The target is a histidine kinase from Xanthomonadaceae.

Target sequence: MDRGDAARAEPDANASKAGDARIRQQLDALGYKYQVDEDGDFVLTFGLDGDRSQMAYVLSSTQSYGKLQVREVWSPGYRAADQDFPADVANRLLEDSHLSKMGGWVKQDGVAVFVVKLDAGAAQDDLDDAIDYVVRAADQMEAVLTPGKDEF

Starting nanobody, numbered sequentially rather than by an antibody scheme: QVQLVETGGGLVQPGGSLRLSCTASGFTSIFAIMNWVRQAPGKGLEWLSGITILGGNTYYADSVKGRFTISRDNAKNTLYLQMNSLQPDDTAVYFCARVSLKGLSSDNTYWGQGTQVTVSS

In silico complex, binder last:
Amino acid sequence: MDRGDAARAEPDANASKAGDARIRQQLDALGYKYQVDEDGDFVLTFGLDGDRSQMAYVLSSTQSYGKLQVREVWSPGYRAADQDFPADVANRLLEDSHLSKMGGWVKQDGVAVFVVKLDAGAAQDDLDDAIDYVVRAADQMEAVLTPGKDEF
Amino acid sequence: QVQLVETGGGLVQPGGSLRLSCTASGFTSIFAIMNWVRQAPGKGLEWLSGITILGGNTYYADSVKGRFTISRDNAKNTLYLQMNSLQPDDTAVYFCARVSLKGLSSDNTYWGQGTQVTVSS
């Protein structure tokens, strides 16, 4: 590998971010393929049964609440046609959130996103479980709410 | 590698119209708002309008509501600002900006270099 020191590479104002180093190491150890997007977040795409696929995001930034440092794992599962969710969809998402073991649905503008929150220092296997959970939860809900679509 | 490039600025008479474009490249996140922001001579930045990438929601500052229209063309990865009924106090450099919706930090904003709009007789 020919990675040089800082003298060989100079970042520009819009240079790509590297992403959180701990998460990168964990994803590499798990053998996952991913991209690091312009925000420094990890974007993964999984192949699922029936030629379906599903994306997930592992956010590099963490949130503080008291002593807790929180990492978020996201997967989108529904997009509204007109920015508001129909009432039956919104109620279904809330009911699914109640039944879910480790996360819930949030509305990000016109998109329903399944979110798992875990300790920022979580072990590799805990991160792996969170990624698996959001991918399955979002894909299953997408299949229910918009049969025949695989938008995410 | 990400880039935002504004075009379409120029000189226009009061009451006239212009359409600005902002072409984005290299962005992969679907969780973002594209914005138009301007800076008049000697003034600070003024947010004008925003549009979400997936949801199609649009937002406007009171100062431009009814006169300016934000839109986008997903096939061209291009954001537009249609500006009607332009007044001399609309003279400014106009920037597009992309703000991440995923982070709670404001550090995830990317800016274009801007395009000059001048409204005068």

All structures and outcomes here are computed predictions, not experimental measurements.

The first variant is T52N/G56M/N108Q. Binder T52, in CDR2, rests against target D109, while G56 has no stable partner; N108, in CDR3, hydrogen-bonds to target K17 and touches D39. Predicted affinity after these substitutions is greatly reduced. No reliable pose emerges, so the contacts cannot show which substitution is responsible. The starting design remains the reference.

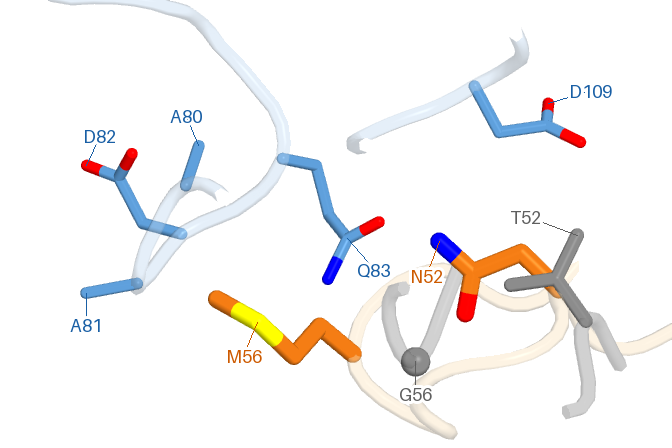
T52N/G56M overlaid on the earlier pose near target D82, Q83 and D109, with old side chains gray, new ones orange and target residues blue. These views use one predicted model apiece and draw its polar contacts as dashes; the text counts only contacts that most of the models share.

I33R/S106P changes a CDR1 residue and a CDR3 residue, neither in steady contact with the target. The prediction is that it leaves the nanobody binding far less tightly. The complex cannot be modelled with confidence. An indirect effect on loop shape is possible, but the two substitutions are not separated here.

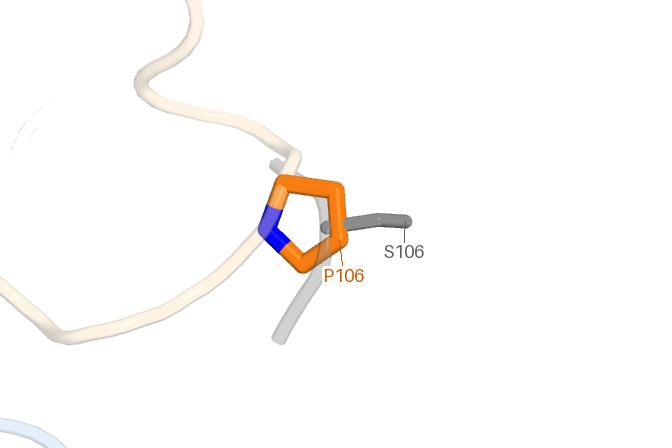
S106P overlaid on the earlier pose, with no target residue near enough to draw.

F31L/G56I/R98Y replaces binder F31, which nestles among target Y57, W74, P76 and V113, the unengaged G56, and R98, which forms a salt bridge with target E38. All told, this variant is predicted to bind much more weakly. Its placement is uncertain. Losing either the aromatic ring or the charge pair could plausibly contribute.

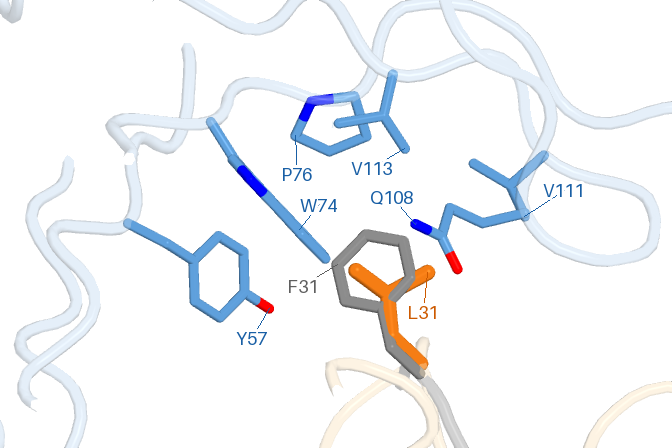
F31L among target Y57, W74, P76, Q108, V111 and V113.

In L54I/D107R/N108R, the original L54 lies against target R79 and V111, binder D107 grazes target K17, and binder N108 contacts target K17 and D39. If these substitutions are introduced, the computed verdict is improvement, and this variant becomes the reference. I54 keeps the same partners, R107 has no steady one, and R108 touches D39 without the K17 bond; binder L104 loses its packing against target Q63. Added positive charge may suit this acidic surface, although no substitution can be credited alone.

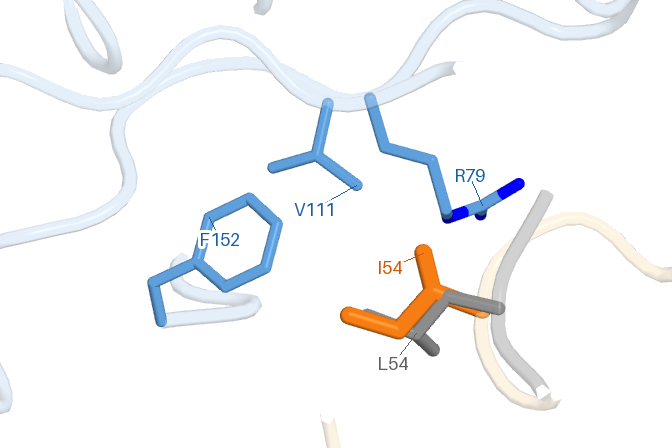
L54I beside target R79, V111 and F152.

I53V shortens a CDR2 side chain that makes no lasting target contact. Predicted affinity is essentially unchanged, and the reference is kept. Valine is equally unengaged, which probably explains the indifference, although binder I30 gains a backbone hydrogen bond to target Y57.

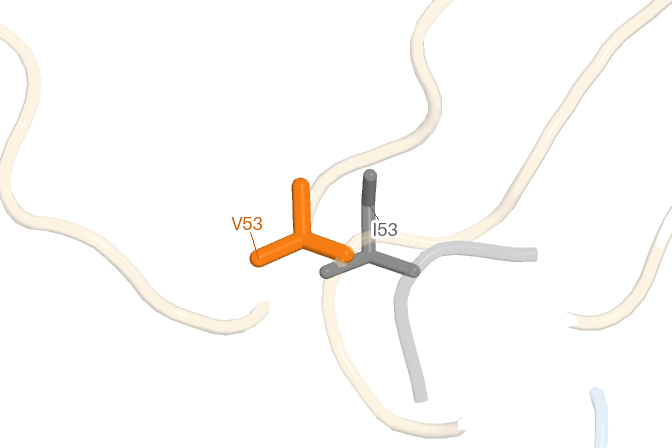
I53V, with no target residue close enough to show.

F31I/L101P alters the binder ring lying against target Y57, W74, P76, V111 and V113, along with L101 in CDR3, whose backbone bonds to target Q108. The pair is expected to leave the nanobody binding far less tightly. No dependable pose is found. Isoleucine may fill the ring's site poorly, or proline may distort the CDR3 backbone.

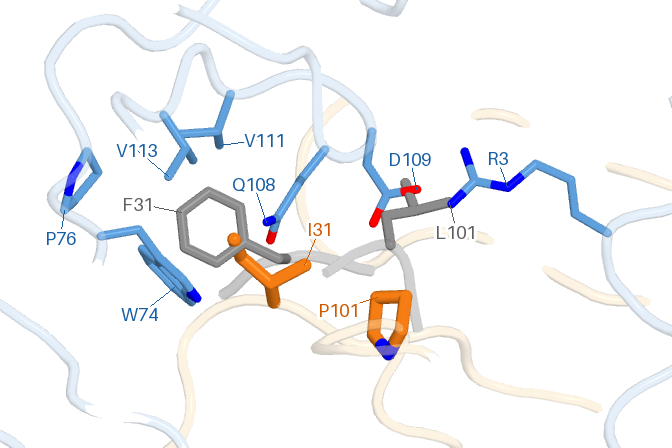
F31I/L101P with target W74, P76, Q108, V111 and V113.

G55A adds a methyl group in CDR2, where glycine only brushes target R79 and A81. Overall, the variant is predicted to bind more strongly, and it becomes the reference. The pose shifts: A55 sits against target Q83 and D109, and the backbones of A55 and I54, along with binder T52, hydrogen-bond to D109. Binder F31 trades target P76 for Q108, while binder I30 and Y59 lose contacts. Alanine probably helps by adding surface and steadying the loop around D109.

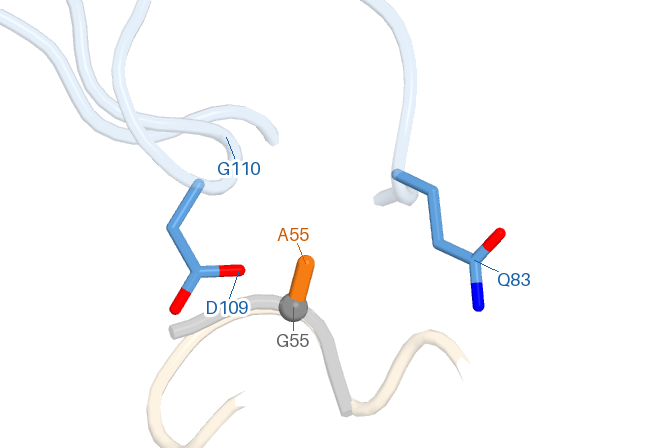
G55A near target Q83, D109 and G110, with the old binder overlaid on the new pose.

S100W replaces a CDR3 serine that hydrogen-bonds to target D39. With this substitution, the computed verdict is severe impairment. The binder has no convincing placement, suggesting that a bulky indole cannot stand in for a small hydroxyl beside this carboxylate.

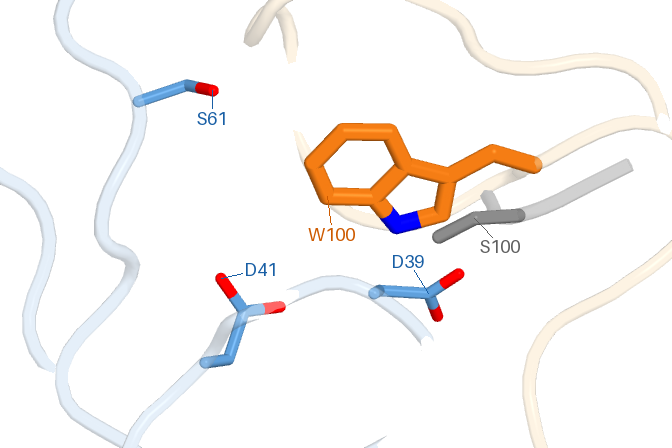
S100W near target D39, D41 and S61.

L104P changes a CDR3 leucine that now only skims target Q63. Modelled affinity afterward is about the same, so the reference stands. Proline settles against Q63, and binder R108 regains contact with target D39, but these additions apparently count for little.

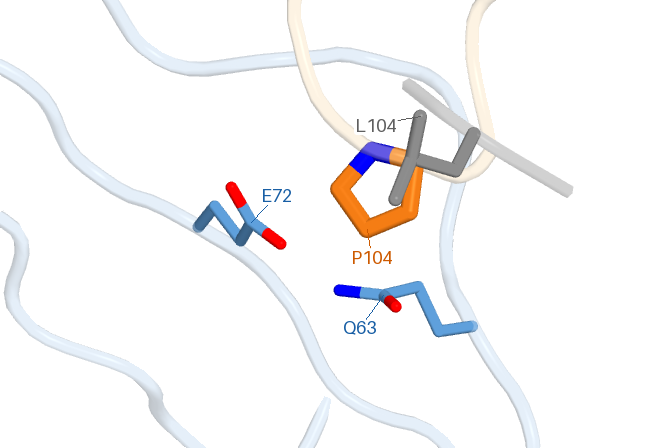
L104P beside target Q63 and E72.

S29K/I54H involves binder S29, whose backbone bonds to target E38, and I54, which contacts target R79, D109 and V111. By prediction, it leaves the nanobody binding less tightly. In a shifted pose, K29 forms salt bridges with target D37, D39 and D41, but binder K102 loses its own to D37 and D39. H54 no longer touches R79, and binder F31 leaves target Y57. The lysines may compete for one acidic patch, though the histidine could also be responsible.

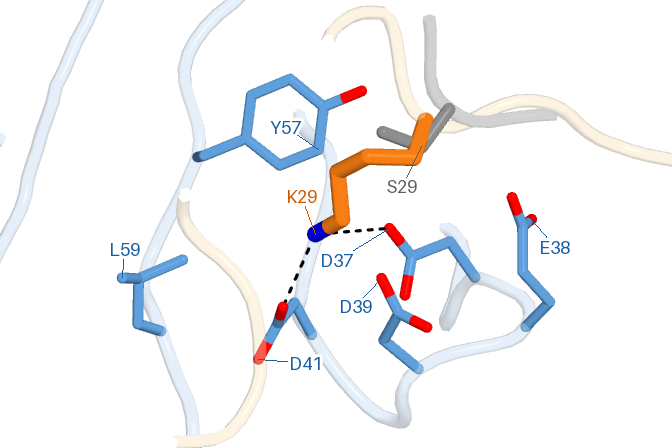
S29K with target D37, E38, D39, D41, Y57 and L59.

F31D puts a carboxylate in place of the CDR1 ring that contacts target Y57, W74, Q108, V111 and V113. All told, this variant is predicted to bind much more weakly. The binder moves, and D31 gives up those partners to lie near the like-charged target D109. As a lone substitution, it supports the inference that this site needs a large nonpolar group.

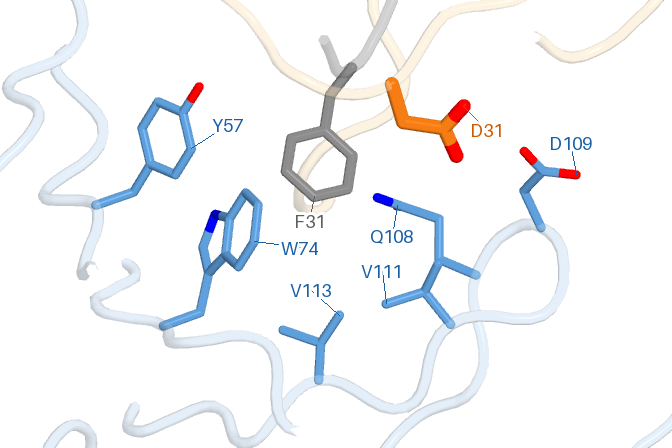
F31D with target Y57, W74, Q108, D109, V111 and V113.

S106P/R108N changes binder S106, in marginal contact with target S61, and R108, now near the similarly positive target K17. If both are introduced, the computed verdict is improvement, making this the reference. The restored N108 hydrogen-bonds to target D39, P106 has no steady partner, and binder L104 again rests on target Q63. Relieved repulsion or a stiffer loop may explain the gain. Proline's acceptance here also casts suspicion on I33R in the earlier pairing, although the background differs.

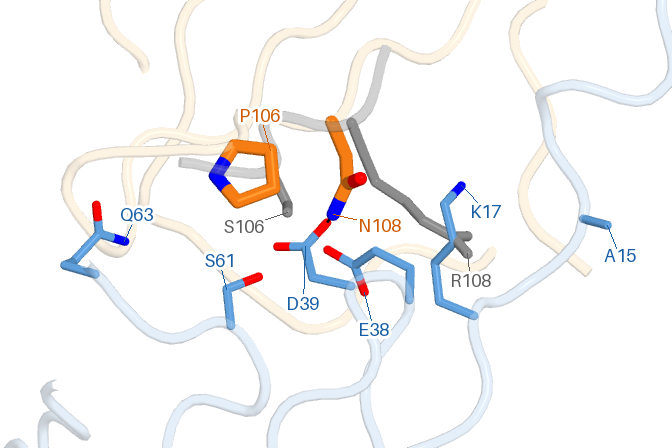
S106P/R108N with target K17, E38, D39, S61 and Q63.

I53Y/I54T replaces CDR2 neighbors whose backbones now both bond to target D109; I54 also leans on target R79, D109 and V111. Predicted affinity is sharply reduced. The pose shifts, Y53 scarcely reaches D109, and T54 loses R79 despite new hydrogen bonds to target D109 and G110. Polar bonds may be poor compensation for nonpolar packing, or the tyrosine may displace the loop.

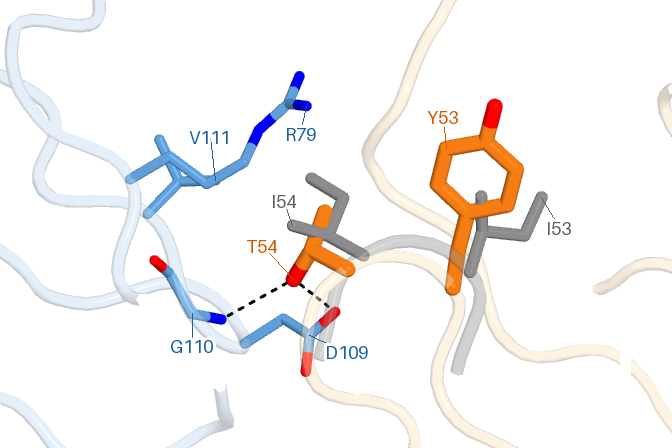
I53Y/I54T beside target R79, D109, G110 and V111.

I54L/S105A changes the same isoleucine, seated against target R79, D109 and V111, and a CDR3 serine that lightly touches target Q63. It is expected to leave the nanobody binding far less tightly. No trustworthy pose results. The contacts do not explain this, since leucine fits in the starting design and S105 is hardly engaged.

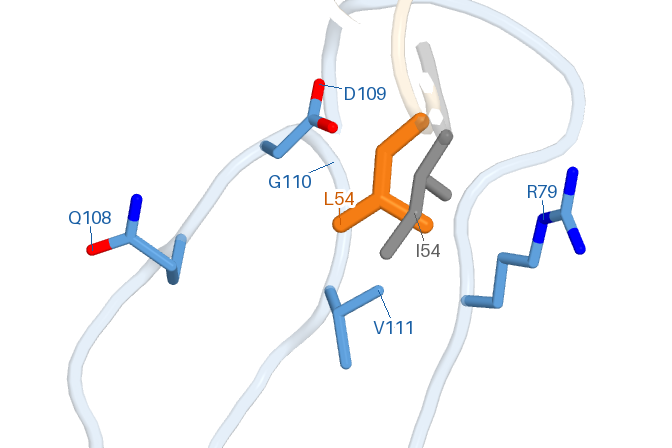
I54L overlaid on the earlier pose near target R79, Q108, D109, G110 and V111.

In S29T/N108F/T109I, binder S29 bonds through its backbone to target E38, N108 bonds to target D39, and T109 grazes target A13. On balance, the variant is predicted to bind about as strongly, and it is not carried forward. T29 keeps the backbone bond, F108 lies against D39, and I109 stays peripheral. Binder R98 gains a salt bridge to D39 while binder Y110 and W111 lose hydrogen bonds, so gains and losses may cancel.

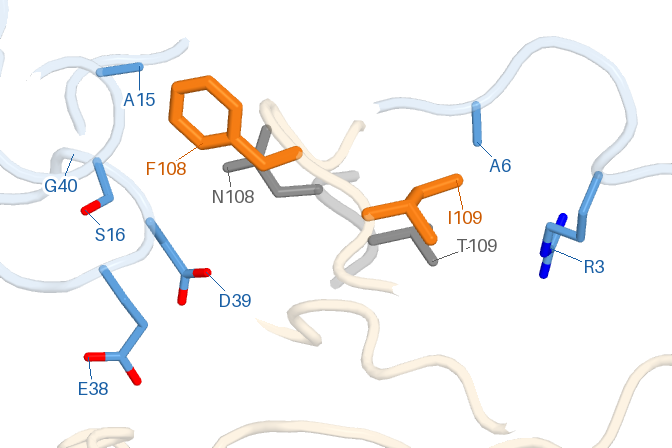
N108F/T109I with target R3, A6, A15, E38 and D39.

L104Q/S105V changes binder L104, which rests on target Q63, and S105, which only brushes it. With these substitutions, the computed verdict is impairment. Q104 retains Q63 and adds a hydrogen bond to target E72, while V105 remains marginal. Elsewhere, binder V2 and Y110 lose target N14, and binder T28 loses a hydrogen bond to target E38. Those losses may outweigh the new bond.

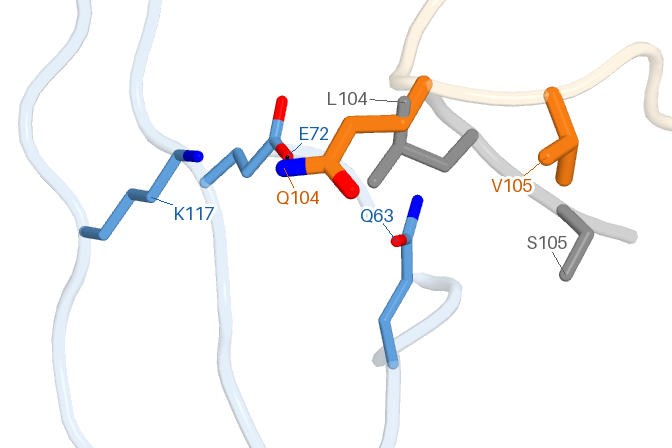
L104Q/S105V near target Q63, E72 and K117.

The best design overall carries L54I/G55A/S106P/D107R and is predicted to bind far better than the start, with a confidently modelled interface.

Final sequence: QVQLVETGGGLVQPGGSLRLSCTASGFTSIFAIMNWVRQAPGKGLEWLSGITIIAGNTYYADSVKGRFTISRDNAKNTLYLQMNSLQPDDTAVYFCARVSLKGLSPRNTYWGQGTQVTVSS

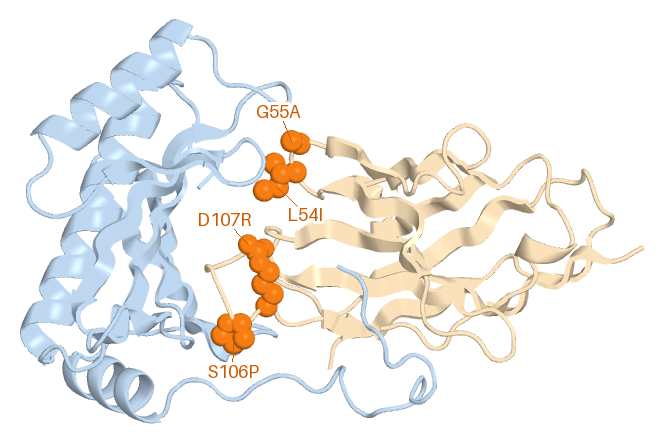
The final complex, with the target pale blue, the binder pale orange and side chains that differ from the start as orange spheres.

The predictions favor a binder that combines a nonpolar anchor with partners for the target's acidic loops. Binder F31 supplies the anchor against target Y57, W74, V111 and V113; every variant replacing it fares much worse, though only aspartate is tested alone. Binder K102 pairs with target D37, D39 and D41, the small, polar S100 and N108 bond to D39, and binder T28, S29 and Y110 hold target E38. In CDR2, the favored arrangement has isoleucine at 54 against target R79 and V111, alanine at 55, and T52 and the loop backbone bonded to target D109.

The predictions disfavor negative charge at binder position 31 and bulk at 100. Less certainly, because the substitutions come in combinations, they disfavor polar side chains at 54 and a lysine at 29 competing with K102. New salt bridges or hydrogen bonds appear to offer little when they come at the cost of established contacts.